The site considered here, on the cobalamin biosynthesis protein CbiX from Myxococcia, poses a problem of mixed chemistry. Glutamates, a glutamine and an exposed stretch of backbone lie among tyrosines, prolines and a leucine. A binder must cover the nonpolar surface while replacing the hydrogen bonds that polar groups lose when water is displaced.

Target sequence: MDNTALIVVDHGSRREASNAMLECLTGLVAKLSETRYHYVTYAHMELAPPTIDEAVQLCVEQGATKIVLALFFLGPGRHAREDIPRMAKEASEKYGVEVLVTAPLGTDERIARLLLQRAEEVLGGDGGDFIVC

The binder is a nanobody of 122 residues, which starts as: QVQLVESGGGSAQPGGSLRLSCAVSGSISRIHTLGWFRQAPGKQRELVARIQVTFDVINYADSVKGRFTISRDNGWNTVYLQSNSLKPEDSAVYYCNVYVRLAGTGDVELYWGQGTQVTVSS

All structures, and all gains, losses and ties in binding, are computed estimates rather than measurements. Residues are numbered sequentially along each chain, not by an antibody scheme.

## Round 1: L34M

The binder's L34, in CDR1, has no lasting contact with the target. The L34M variant is predicted to perform on par with the starting design, which is retained. Methionine finds no partner either, so exchanging these similar hydrophobic residues probably leaves the interface undisturbed.

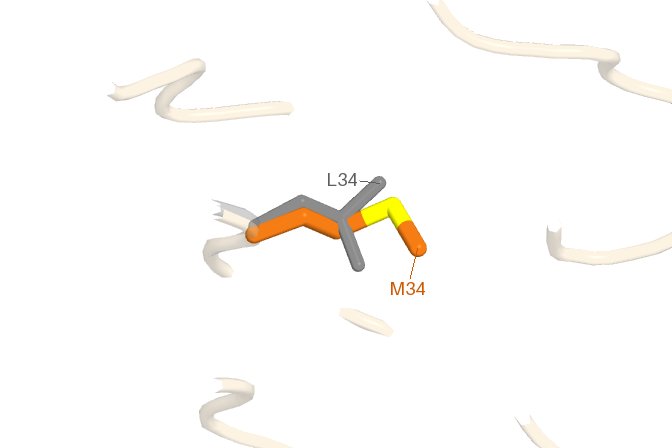
L34M, with no target residue near enough to draw; close-ups show the old side chain in gray, the new in orange and target residues in blue. These views use one predicted model apiece and draw its polar contacts as dashes; the text goes by what most predictions agree on, which may be fewer bonds.

## Round 2: H32L

H32, in CDR1, only grazes the target's E23 and Y42. H32L makes predicted binding much weaker and is dropped. The variant has no reliably modelled position on the target. Such light contacts do not explain the loss, though the position may need a flat ring or some polarity, and leucine offers neither.

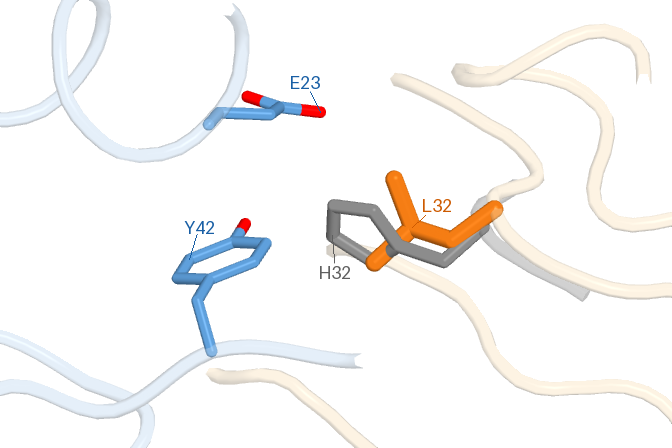
H32L beside the target's E23 and Y42.

## Round 3: R30W

R30, in CDR1, forms a salt bridge with the target's E23. The swap to tryptophan greatly weakens predicted affinity, and the starting design stands. No trustworthy complex emerges. The swap both removes a charge and adds a bulky, rigid ring, which may be hard to accommodate here.

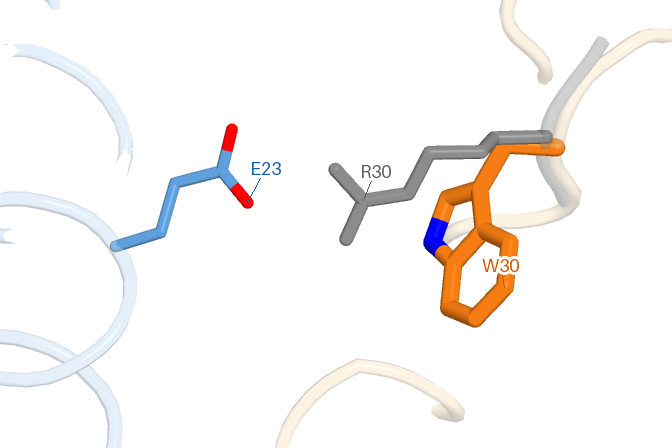
R30W beside the target's E23.

## Round 4: T54N

T54, in CDR2, rests against the target's E23. With asparagine here, binding is expected to increase, and T54N becomes the best design so far.

N54 hydrogen-bonds to E23, as the binder's H32 now does, while the binder's V108 loses contact with the target's P49. The likely reason for the gain is that a carboxylate is better served by a well-placed donor than by packing alone.

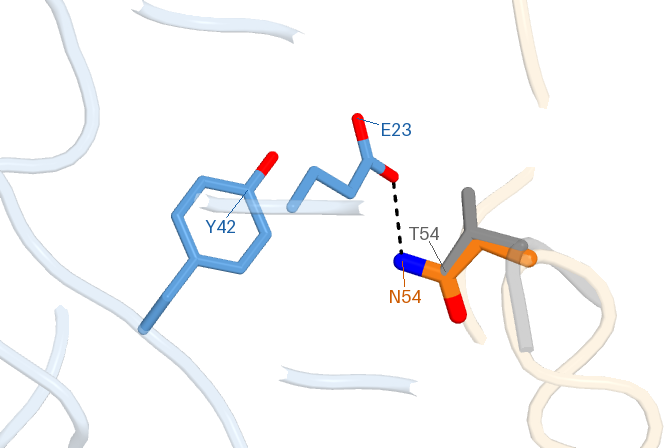
T54N with the target's E23 and Y42.

## Round 5: R101I

R101, in CDR3, brushes the target's Y42 and P49. Predicted affinity after R101I stands below that of the best design so far, so arginine stays. Isoleucine makes no persistent contact. Arginine's reach and positive charge may be useful near this glutamate-rich surface even without close packing.

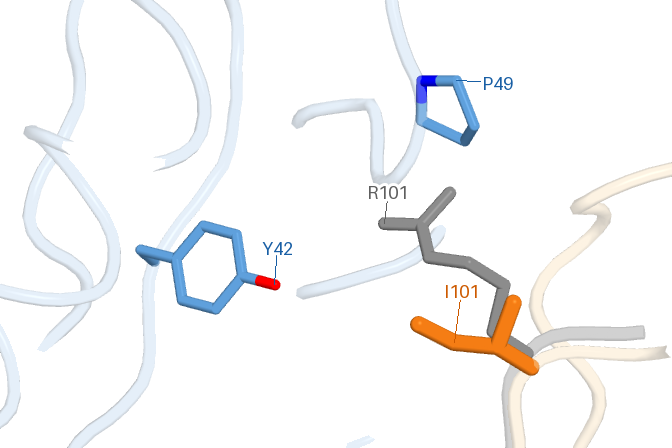
R101I with the target's Y42 and P49.

## Round 6: R30A

This swap trims the binder's R30, the salt-bridge partner of the target's E23, to a methyl group. The computed consequence for complex formation is no real difference, and R30 is retained.

A30 has no stable contact, and the bond from the binder's H32 to E23 also disappears. The salt bridge thus seems dispensable, at least with N54 present, which points to bulk as the trouble with tryptophan.

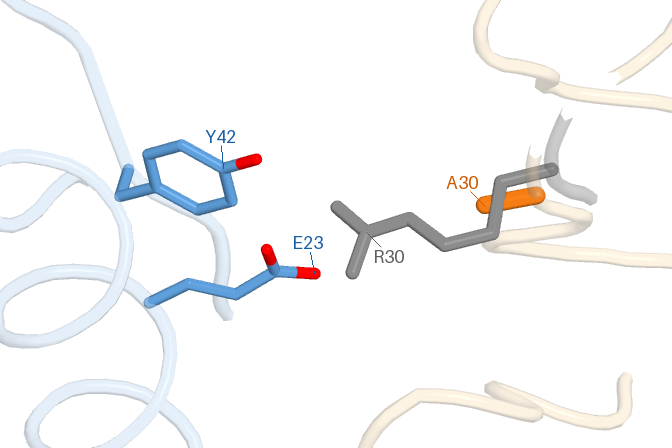
R30A with the target's E23 and Y42.

## Round 7: Y99R

Y99, in CDR3, lies against the target's L58. The Y99R variant is predicted to perform far worse than the best design so far and is discarded. It cannot be placed on the target with confidence. A flexible, charged side chain is probably a poor substitute for tyrosine beside a hydrophobic leucine.

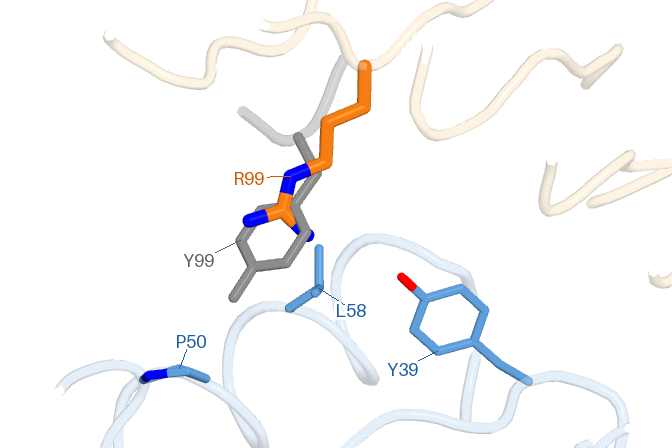
Y99R among the target's Y39, P50 and L58.

## Round 8: Y99F

Phenylalanine keeps the ring with which the binder's Y99 meets the target's L58 and omits the hydroxyl. Y99F makes modelled binding much weaker, so tyrosine stays.

F99 still lies against L58, and the contacts therefore leave the loss unexplained. Both swaps at this position suggest that the whole tyrosine matters, although no partner for its hydroxyl is evident.

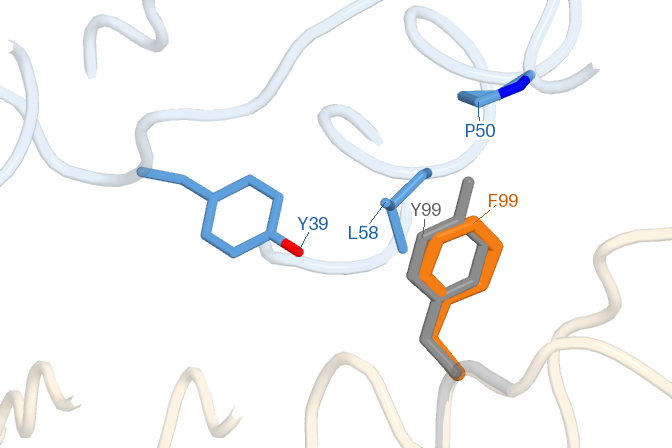
Y99F among the target's Y39, P50 and L58.

## Round 9: R50T

R50, in CDR2, hydrogen-bonds to the target's Q62 and H38 backbone and leans on its Y39. The swap to threonine sharply weakens predicted affinity and is not kept.

T50 scarcely reaches Q62, and the binder's N97 loses its own bond to that residue. New packing between the binder's T33 and the target's Y39 does not compensate. Threonine is presumably too short to link the partners that arginine spans.

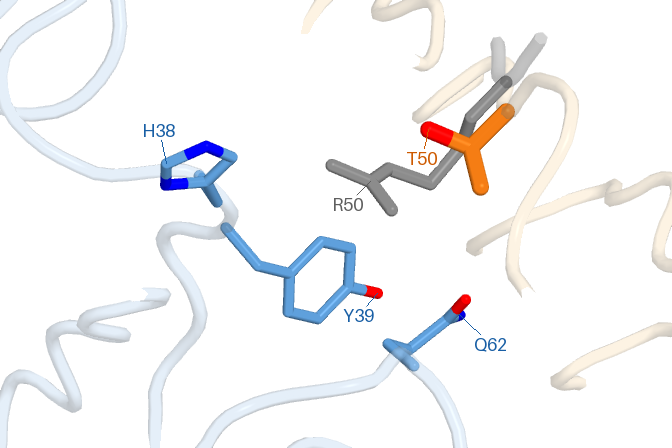
R50T with the target's H38, Y39 and Q62.

## Round 10: V108F

V108, in CDR3, now sits against the target's P50. With phenylalanine in its place, binding is expected to increase, and T54N/V108F becomes the best design so far.

F108 covers both P49 and P50 of the target, although the binder's H32 loses its bond to the target's E23. Aromatic faces pack well against proline rings, and the wider nonpolar contact plausibly supplies the gain.

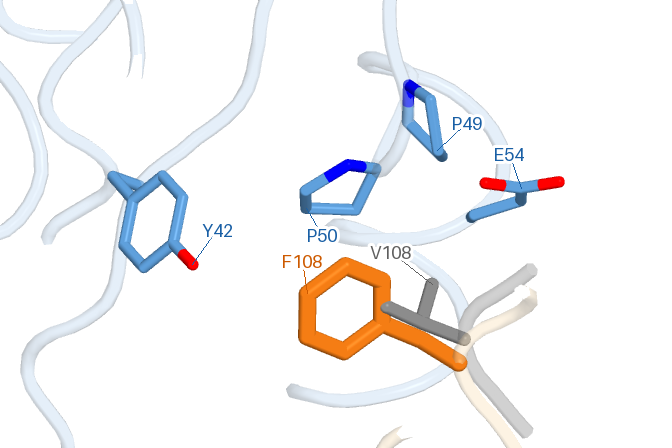
V108F with the target's Y42, P49, P50 and E54.

## Round 11: N54S

The binder's N54 hydrogen-bonds to the target's E23. Computed affinity after N54S stands level with that of the best design so far, which keeps asparagine. Serine makes the same bond. Since threonine also has a hydroxyl but only packed here, the placement of the donor seems to matter more than its identity.

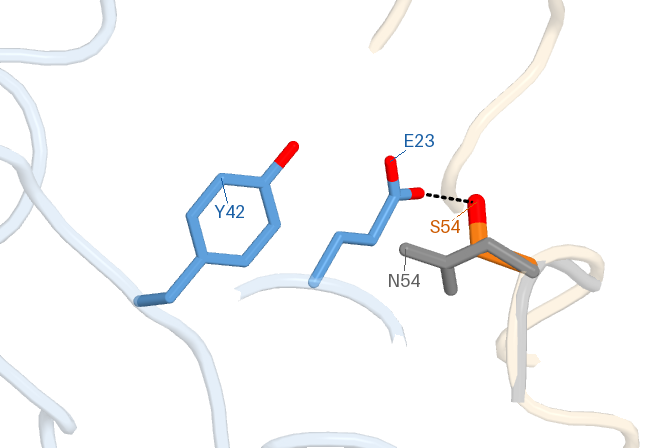
N54S with the target's E23 and Y42.

## Round 12: H32Y

The binder's H32 is again in only light contact with the target's E23 and Y42. The predicted effect of H32Y on complex formation is negligible, and histidine remains. Y32 skims the same residues. Set beside the leucine result, this suggests that a flat ring bearing a polar group suits the position, perhaps by supporting the loop's shape.

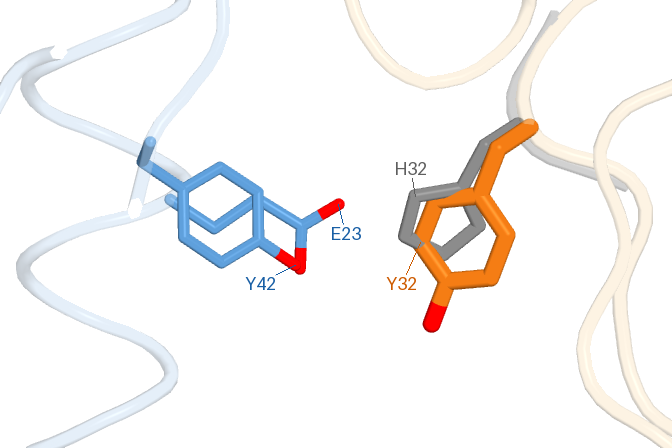
H32Y beside the target's E23 and Y42.

## Round 13: Q52Y

Q52, in CDR2, contacts the target's Y39 and hydrogen-bonds to its V40 backbone. The Q52Y variant is predicted to perform on par with the best design so far and is not adopted.

Y52 preserves both interactions and adds packing against V40. The binder's H32, N54 and F55 gain packing on the target's Y42, E23 and A30, respectively, but the binder's T33 loses its bond to Y39. These changes may cancel; more contact need not mean better predicted binding.

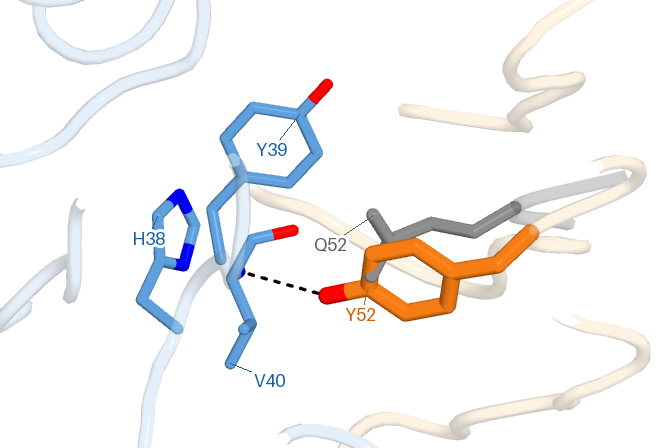
Q52Y with the target's H38, Y39 and V40.

## Round 14: T33Q

T33, in CDR1, hydrogen-bonds to the target's Y39. T33Q makes predicted binding stronger and joins T54N/V108F in the best design so far.

Q33 keeps that bond, packs against Y39 and also bonds to the target's Q62. Elsewhere, the binder's N54 and V57 settle against the target's E23 and K31, respectively. Glutamine's greater length and its amide, which can both donate and accept, probably let it bridge two partners.

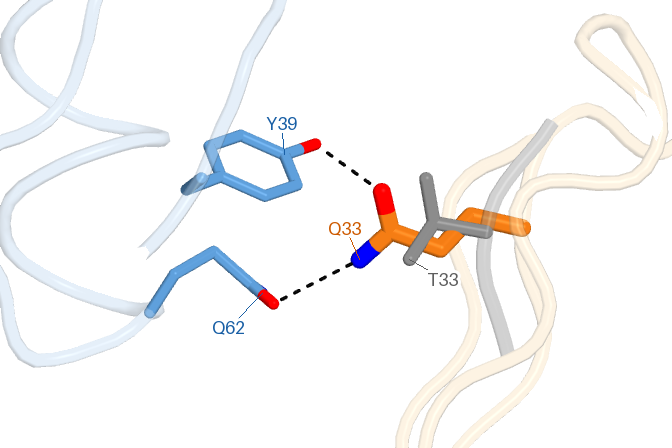
T33Q with the target's Y39 and Q62.

## Round 15: T105S

T105, in CDR3, makes no sustained contact with the target. The swap to serine leaves predicted affinity as it is, and threonine is kept. S105 is likewise unengaged, so the missing methyl group probably has no role at the interface.

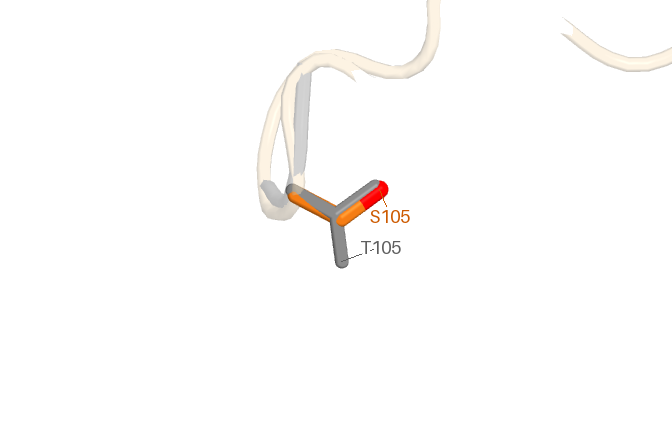
T105S, with no target residue close enough to show.

## Round 16: F108P

The binder's F108 covers the target's P49 and P50. With proline here, binding is expected to stay level with the best design so far, so phenylalanine remains.

P108 touches both prolines, suggesting that covering the pair matters more than aromaticity. The binder's R101 trades a salt bridge with the target's E16, present by this stage, for a hydrogen bond to the target's Y42. The binder's V57 also leaves the target's K31.

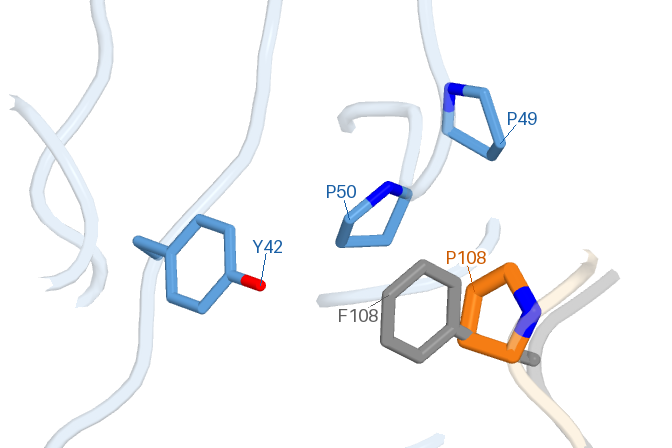
F108P with the target's Y42, P49 and P50.

## The resulting design

The best design overall is T33Q/T54N/V108F. It is predicted to bind far better than the starting design, and its interface is modelled with confidence.

Final sequence: QVQLVESGGGSAQPGGSLRLSCAVSGSISRIHQLGWFRQAPGKQRELVARIQVNFDVINYADSVKGRFTISRDNGWNTVYLQSNSLKPEDSAVYYCNVYVRLAGTGDFELYWGQGTQVTVSS

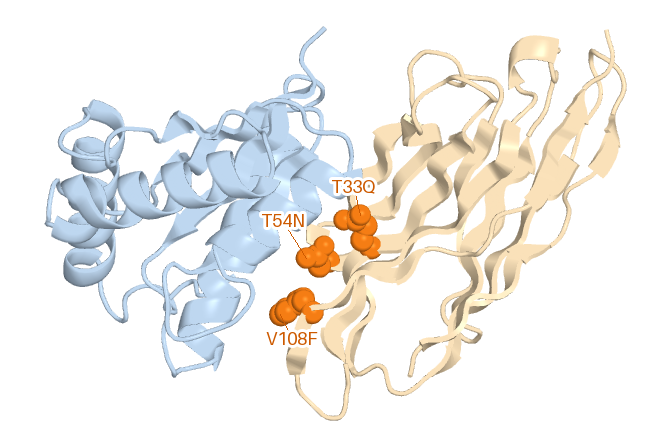
The whole complex, with the target in pale blue, the binder in pale orange and the side chains changed by T33Q/T54N/V108F as orange spheres.

The predictions favor long hydrogen-bonding side chains facing the target's H38, Y39 and Q62: arginine at binder position 50 and glutamine at 33, with glutamine or tyrosine at 52 to meet the target's V40 backbone. Opposite the target's E23, they favor a small donor at 54, either asparagine or serine.

For the nonpolar surface, they favor tyrosine at binder position 99 against the target's L58, and phenylalanine or proline at 108 across its P49 and P50. The binder's F55 and L110 and its framework residues F37, L47 and W112 also line the interface, but their importance is untested.

The swaps to avoid in the binder, by these predictions, are threonine at 50, arginine or phenylalanine at 99, leucine at 32, tryptophan at 30 and, less severely, isoleucine at 101.